The target is the putative alkaline shock family protein YloU from Nonomuraea.

Target sequence: MTLPAHGVLIPAQRIPAEQRGRTRIEDRVVSSIALQAANEVEQVREVLHRRSPAARVDGDLTTIRVDVALDYPAPVRTIASEIRNHVARRVLELTGLEVAQVDVRVTSLEVRS

Starting minibinder sequence: GEGVISEEELEELLDSAPPEVREVFEYGIKNMPSLNKSTAATLMKMLLKIGVSVDDLDYYQEKIQKLVRRAQQ

The predicted pose of the binder on its target:
Amino acid sequence: MTLPAHGVLIPAQRIPAEQRGRTRIEDRVVSSIALQAANEVEQVREVLHRRSPAARVDGDLTTIRVDVALDYPAPVRTIASEIRNHVARRVLELTGLEVAQVDVRVTSLEVRS
Amino acid sequence: GEGVISEEELEELLDSAPPEVREVFEYGIKNMPSLNKSTAATLMKMLLKIGVSVDDLDYYQEKIQKLVRRAQQ
């Protein structure tokens, strides 16, 4: 048997189509999603933009750091947990990436006046 | 609970807090012209700058709020 019964052969130069279908999503795109998701959490007053990207996609692992300002007073531990959960969920929903860690840093608590 | 901070509670806080946290509270007591909601938020920001974890901030926020209420009595 020298050839398959079909007669259609995939050319010898194989493009990694399966790798193309799994095209790496840019850190910048994941970062934008993460920052928007953090901003959607009630009581988050501001999501701060850092010089470094909020997200880093490293193979199958995605790690995220977001810096936020909250209203004073706030249940800080609860809000941080809500941010972590919401950010991870939104990134998964929109990109398919599993998030290994979301590091939430509260940089300030501010009085609304 | 929601009241003002007692002398015993304040002493316990200052004795048990890490040195850098103790300094923030001492600064708030000594150097703030009056304690109010705005100065409380400032003390919280100072705690954040020295690296107090998110997990501990709720505890210190409660103590600061009680301190502010006492200052305004």

All structures and binding effects described here are predicted by computation, and none has been measured at the bench.

The first step is L48Q, in helix 3 of the binder, where the leucine lies against the target's V106, T107 and S108. The mutation is expected to hurt badly compared with the starting design, our reference until something improves on it. No reliable pose emerges, perhaps because a polar amide is a poor cover for this stretch of target strand.

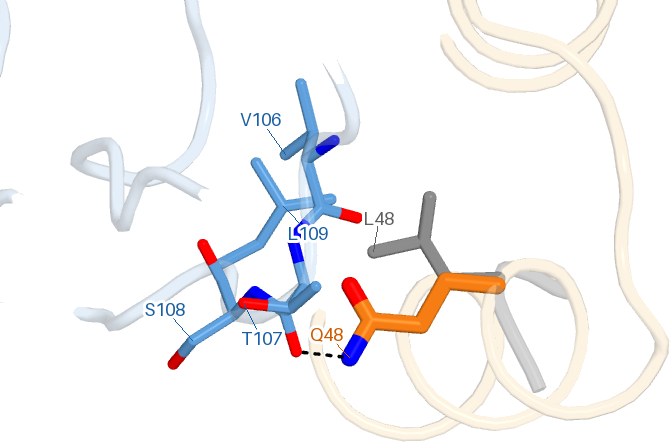
L48Q beside target V106, T107 and S108, with the old side chain in gray, the new one in orange and target residues in blue. Each close-up shows one of several predicted models, with close polar atoms joined by dashes; some don't hold up in repeat predictions, and the text doesn't count them.

In binder helix 4, Q61H replaces a glutamine that packs against target Y72 and P73 and hydrogen-bonds to the backbone of A74. This is predicted to diminish binding sharply. The binder cannot be placed with confidence, and the likely difficulty is that a rigid ring cannot reproduce the amide's reach and geometry.

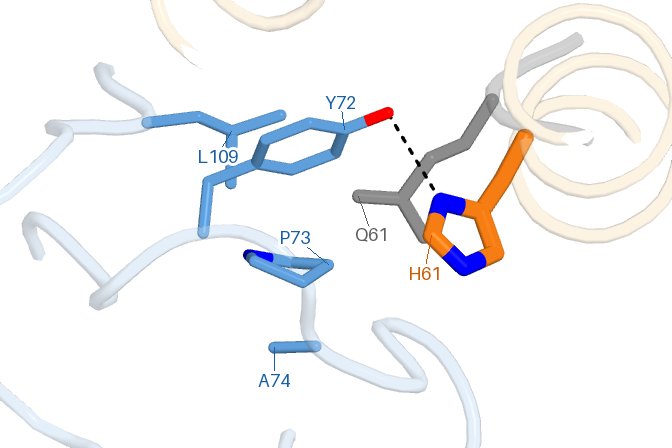
Q61H with target Y72, P73 and A74.

One turn along, Q65I changes a binder residue that only grazes target Y72 and P73. Isoleucine here is expected to hurt a great deal. The pose becomes uncertain, which so marginal a contact does not explain.

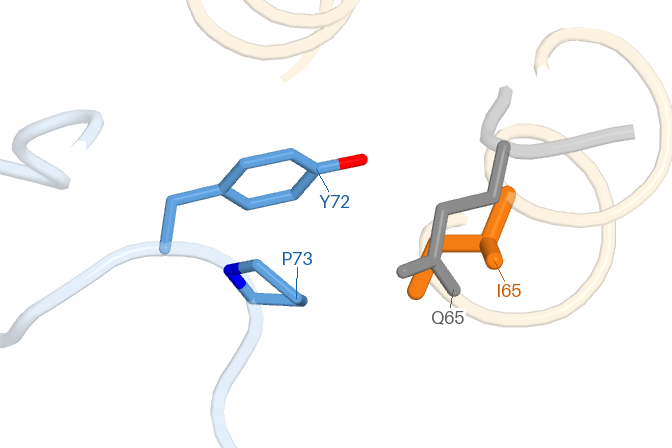
Q65I next to target Y72 and P73.

D58N alters the binder aspartate that sits against target P75 and V76 and hydrogen-bonds to the backbone of V76 and R77. The mutation is predicted to diminish binding severely, and no dependable pose is found. Asparagine keeps the size but gives up the charge and one acceptor oxygen, both probably useful for capping the exposed NH groups at the start of a target helix.

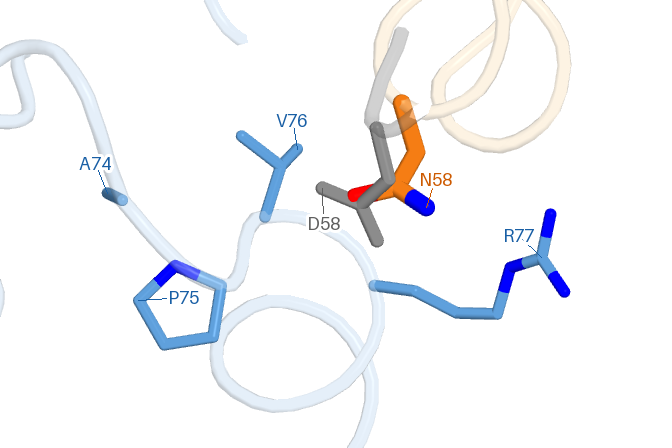
D58N with target P75, V76 and R77.

Q61Y returns to the binder glutamine that meets the target's Y72–A74 loop. It is expected to hurt greatly. There is no trustworthy pose to inspect, but tyrosine seems too bulky to preserve the backbone hydrogen bond.

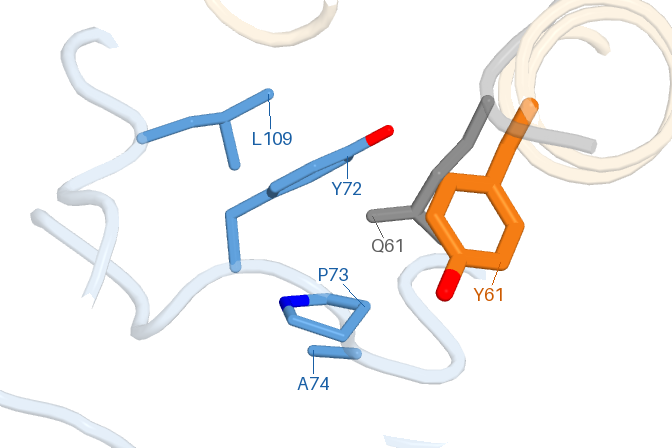
Q61Y alongside target Y72, P73 and A74.

The next step, V54E, replaces a valine in binder helix 4 that touches target V76. It is predicted to boost binding strongly. The glutamate packs against target V76 and R77 and forms a salt bridge with R84. Elsewhere, binder Q65 settles onto target P73, while binder D55 loses a backbone hydrogen bond to target R77. The gain plausibly comes from pairing an acid with this arginine-bearing helix while retaining some packing. V54E is carried forward in the new reference.

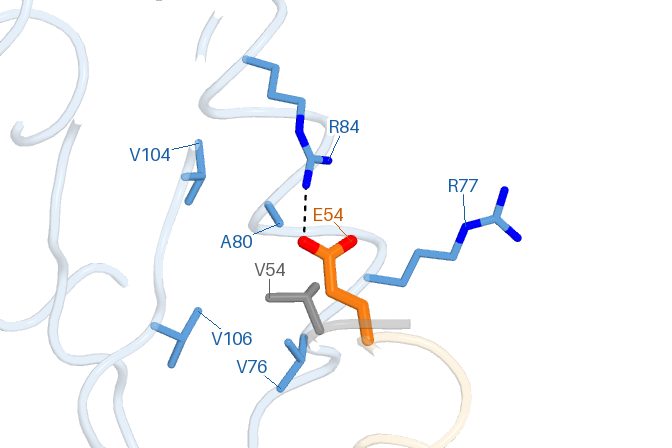
V54E among target V76, R77, A80 and R84.

D58E lengthens the binder acid that hydrogen-bonds to the backbone of target V76 and R77. The extra methylene is expected to hurt badly, and the complex has no reliable pose. Charge alone is evidently insufficient, and the carboxylate probably has to sit at just the distance aspartate provides.

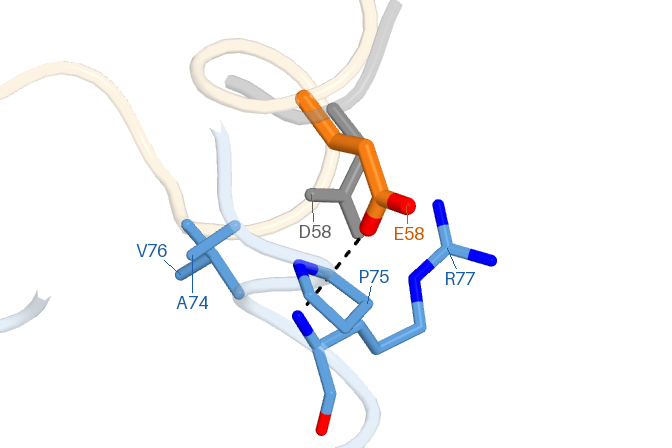
D58E beside target P75, V76 and R77.

E54R reverses the charge of the binder residue paired with target R84. This is predicted to diminish binding steeply. The arginine contacts target V76 and A80 and hydrogen-bonds to the backbone of V104, while binder D58 loses its packing on target P75. Presumably the new bond cannot make up for losing the salt bridge and bringing a positive charge near the target's arginines.

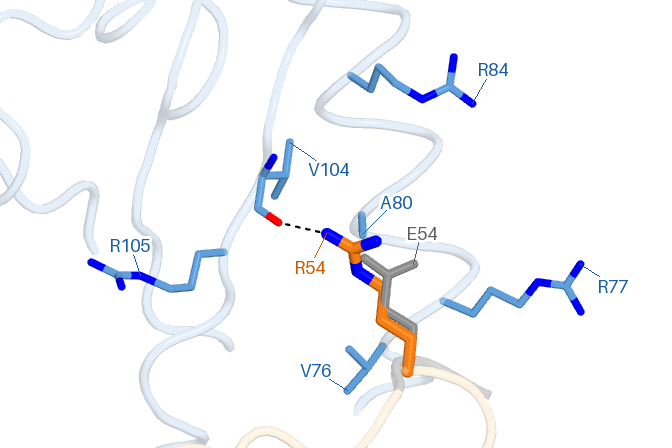
E54R with target V76, A80, R84 and V104.

L57F enlarges a binder residue in helix 4 that only brushes target V76 in the reference. The mutation is expected to hurt. The ring reaches target V76 and L109, but binder L48 comes away from target S108, so the added bulk may disturb the neighboring fit.

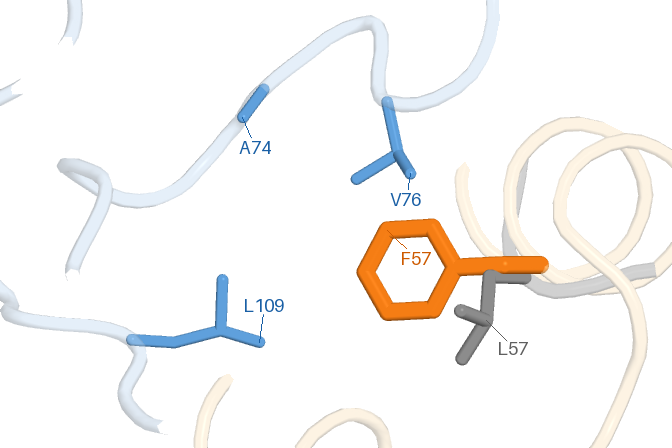
L57F near target V76 and L109.

Back in binder helix 3, M44W replaces a methionine resting on target Y72 and L109. Tryptophan is predicted to diminish binding greatly. It keeps both contacts and adds target V76, yet binder A40 loses touch with target Y72. The indole may be wedging the helix away from that tyrosine.

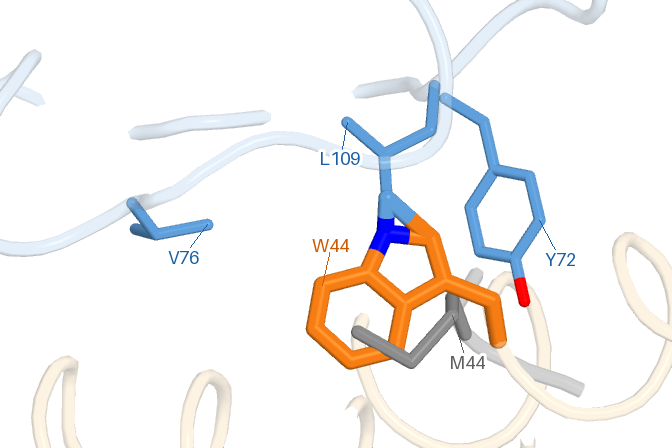
M44W with target Y72, V76 and L109.

E54P removes the binder glutamate that lies on target V76 and R77 and pairs with R84. It is expected to hurt severely. Proline retains only the contact with target R77. The missing salt bridge is the likely cost, possibly compounded by the constraint on the binder's backbone.

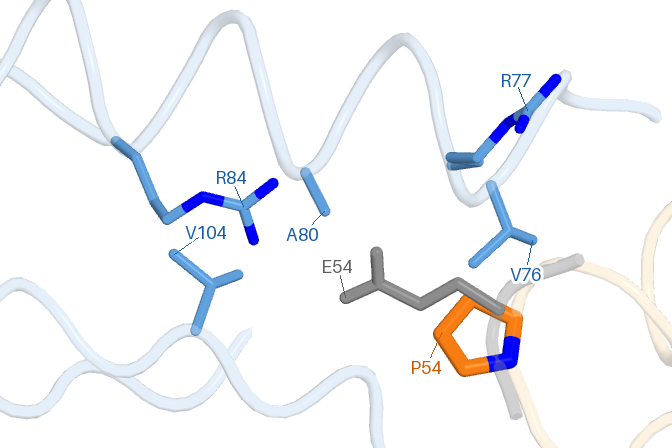
E54P beside target V76, R77 and R84.

T39A trims a threonine in binder helix 3 that has no lasting contact with the target. This mutation is expected to help. Alanine makes no steady contact either, so the interface offers no explanation, although its greater preference for helices might stabilize helix 3. The reference now carries both V54E and T39A.

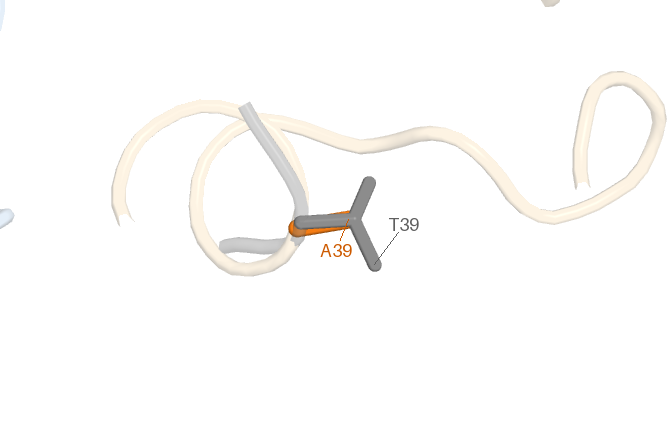
T39A, with no target residue close enough to be drawn.

E54V restores the binder's original valine in place of the glutamate that bridges to target R84. The reversion is predicted to diminish binding sharply. Valine packs against target V76, A80 and V106, and binder L57 gains contact with target V76, but this hydrophobic packing appears to be worth less than the charge pair.

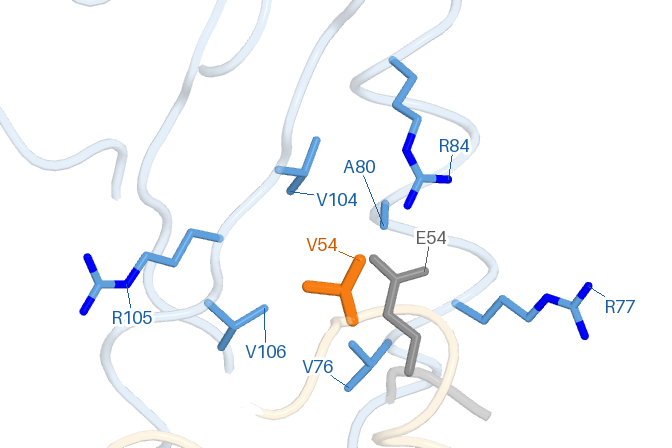
E54V among target V76, A80, R84 and V106.

M44I puts a branched side chain where the binder's methionine meets target Y72 and L109. Predicted binding is essentially unchanged. Isoleucine holds both contacts, and binder L57 picks up target V76, suggesting that a medium-sized hydrophobic residue is sufficient here. The reference keeps M44.

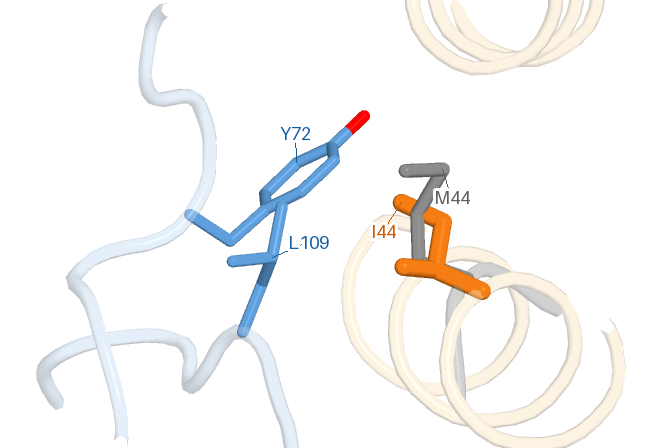
M44I with target Y72 and L109.

Q65M changes the binder glutamine that now rests on target P73. Methionine is expected to hurt a great deal. It only skims target Y72 and P73. Since isoleucine also fared poorly, this peripheral position may prefer a polar residue, though the contacts hardly account for the size of the effect.

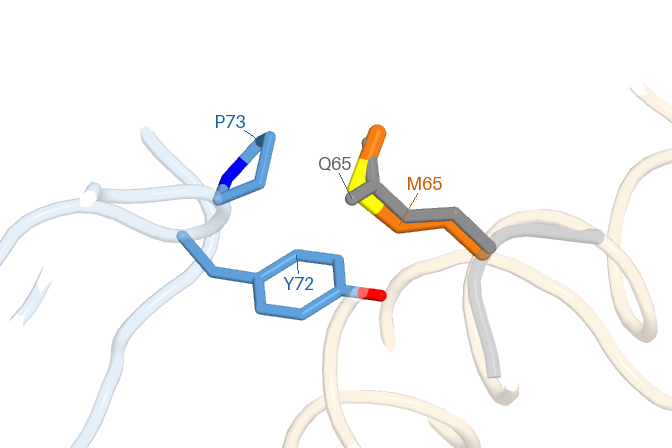
Q65M next to target Y72 and P73.

With E54W, a large aromatic replaces the binder acid that touches target V76, R77 and R84. The mutation is predicted to diminish binding greatly. Tryptophan spreads over target V76, R77, A80 and V104. Binder K45 and L57 gain contacts with target S108 and V76 respectively, while binder D58 stops packing against V76. Again, covering more surface seems a poor trade for the salt bridge.

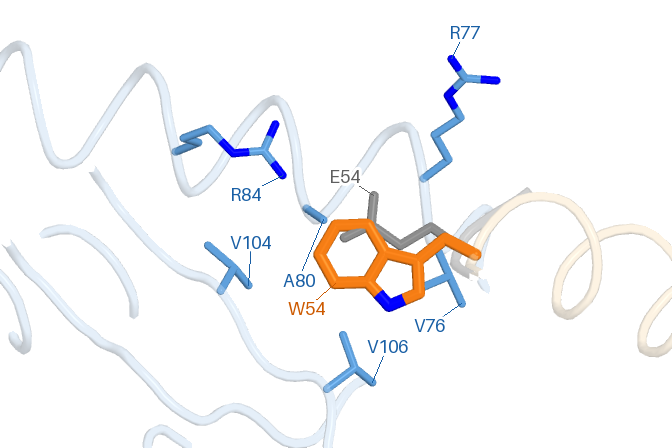
E54W with target V76, R77, A80, R84 and V104.

A40M extends a small residue of binder helix 3 that sits against target Y72. It is expected to hurt badly. Methionine still touches Y72, binder K45 gains target S108, and binder L57 and Q61 both reach target L109. These added contacts do not explain the result, but a long side chain may crowd the fit around the tyrosine.

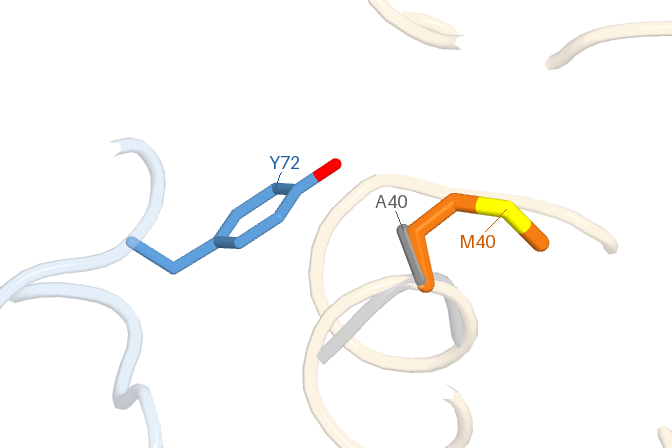
A40M beside target Y72.

Q61V shortens the binder residue that lies along target Y72 and P73 and hydrogen-bonds to A74. This is predicted to diminish binding severely, leaving the pose undetermined. Valine's side chain cannot hydrogen-bond at all, and together with histidine and tyrosine it points to a need for glutamine's precisely placed amide.

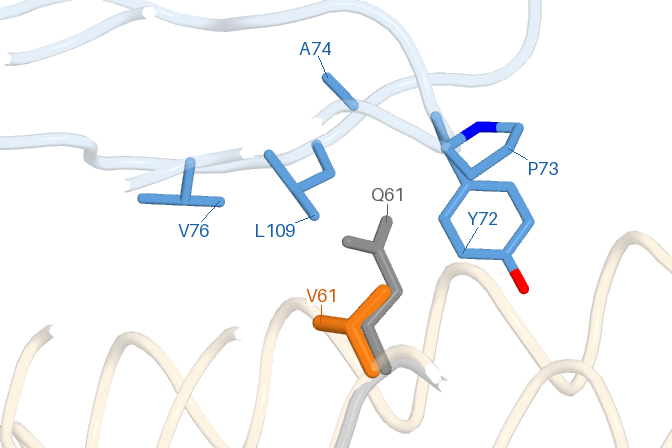
Q61V laid onto the earlier design's pose, with target Y72, P73 and A74.

D58L substitutes a hydrocarbon for the binder carboxylate that meets the backbone of target V76 and R77. Leucine is expected to hurt greatly. No convincing pose results, probably because it offers those NH groups no acceptor.

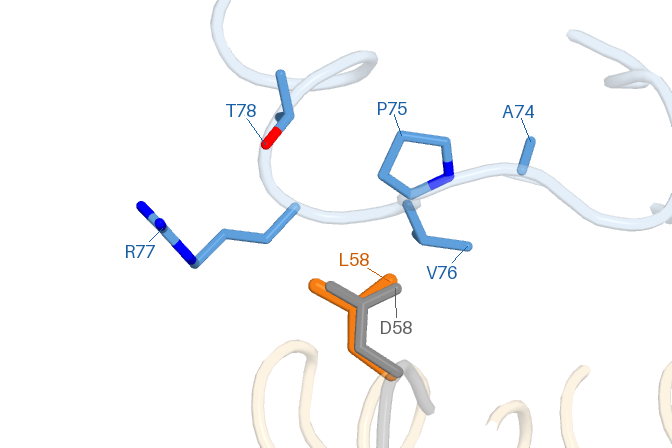
D58L laid onto the earlier design's pose, with target P75, V76 and R77.

The best design overall is the reference carrying T39A and V54E, which together are predicted to boost binding strongly over the start.

Final sequence: GEGVISEEELEELLDSAPPEVREVFEYGIKNMPSLNKSAAATLMKMLLKIGVSEDDLDYYQEKIQKLVRRAQQ

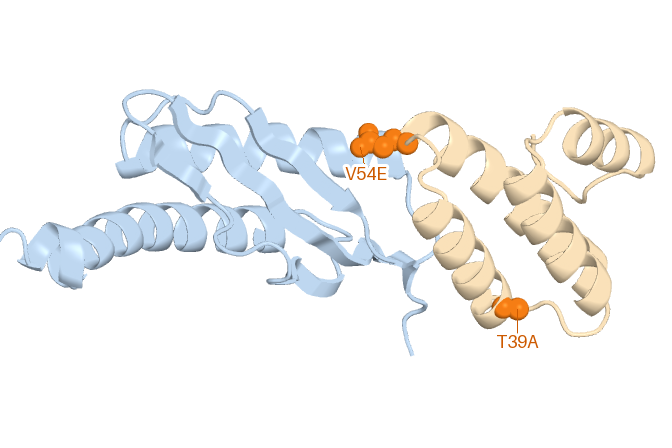
The whole final complex, with the target in pale blue, the binder in pale orange and the side chains changed by T39A and V54E as orange spheres.

The predictions favor a binder that brings exact polar chemistry to this target from helix 4. Position 58 calls for aspartate against the backbone of target V76 and R77, and position 61 for glutamine against the backbone of target A74, with even close substitutes best avoided. Glutamate is favored at 54, where it pairs with target R84, next to the salt bridge between binder D55 and target R77. Hydrophobic residues, arginine and proline are all disfavored in its place, and glutamine is preferred at 65 over the hydrophobic alternatives tried.

On binder helix 3, the predictions favor modest nonpolar packing. K37, A40 and A41 lie against target Y72, with position 40 best kept small. Methionine or isoleucine at 44 covers target Y72 and L109, and leucine at 48 covers target V106 and S108, where glutamine is disfavored. Away from the contact surface, alanine is preferred to threonine at binder position 39. Extra bulk at 40, 44 or 57 is best avoided, since it is expected to hurt even when it adds contacts.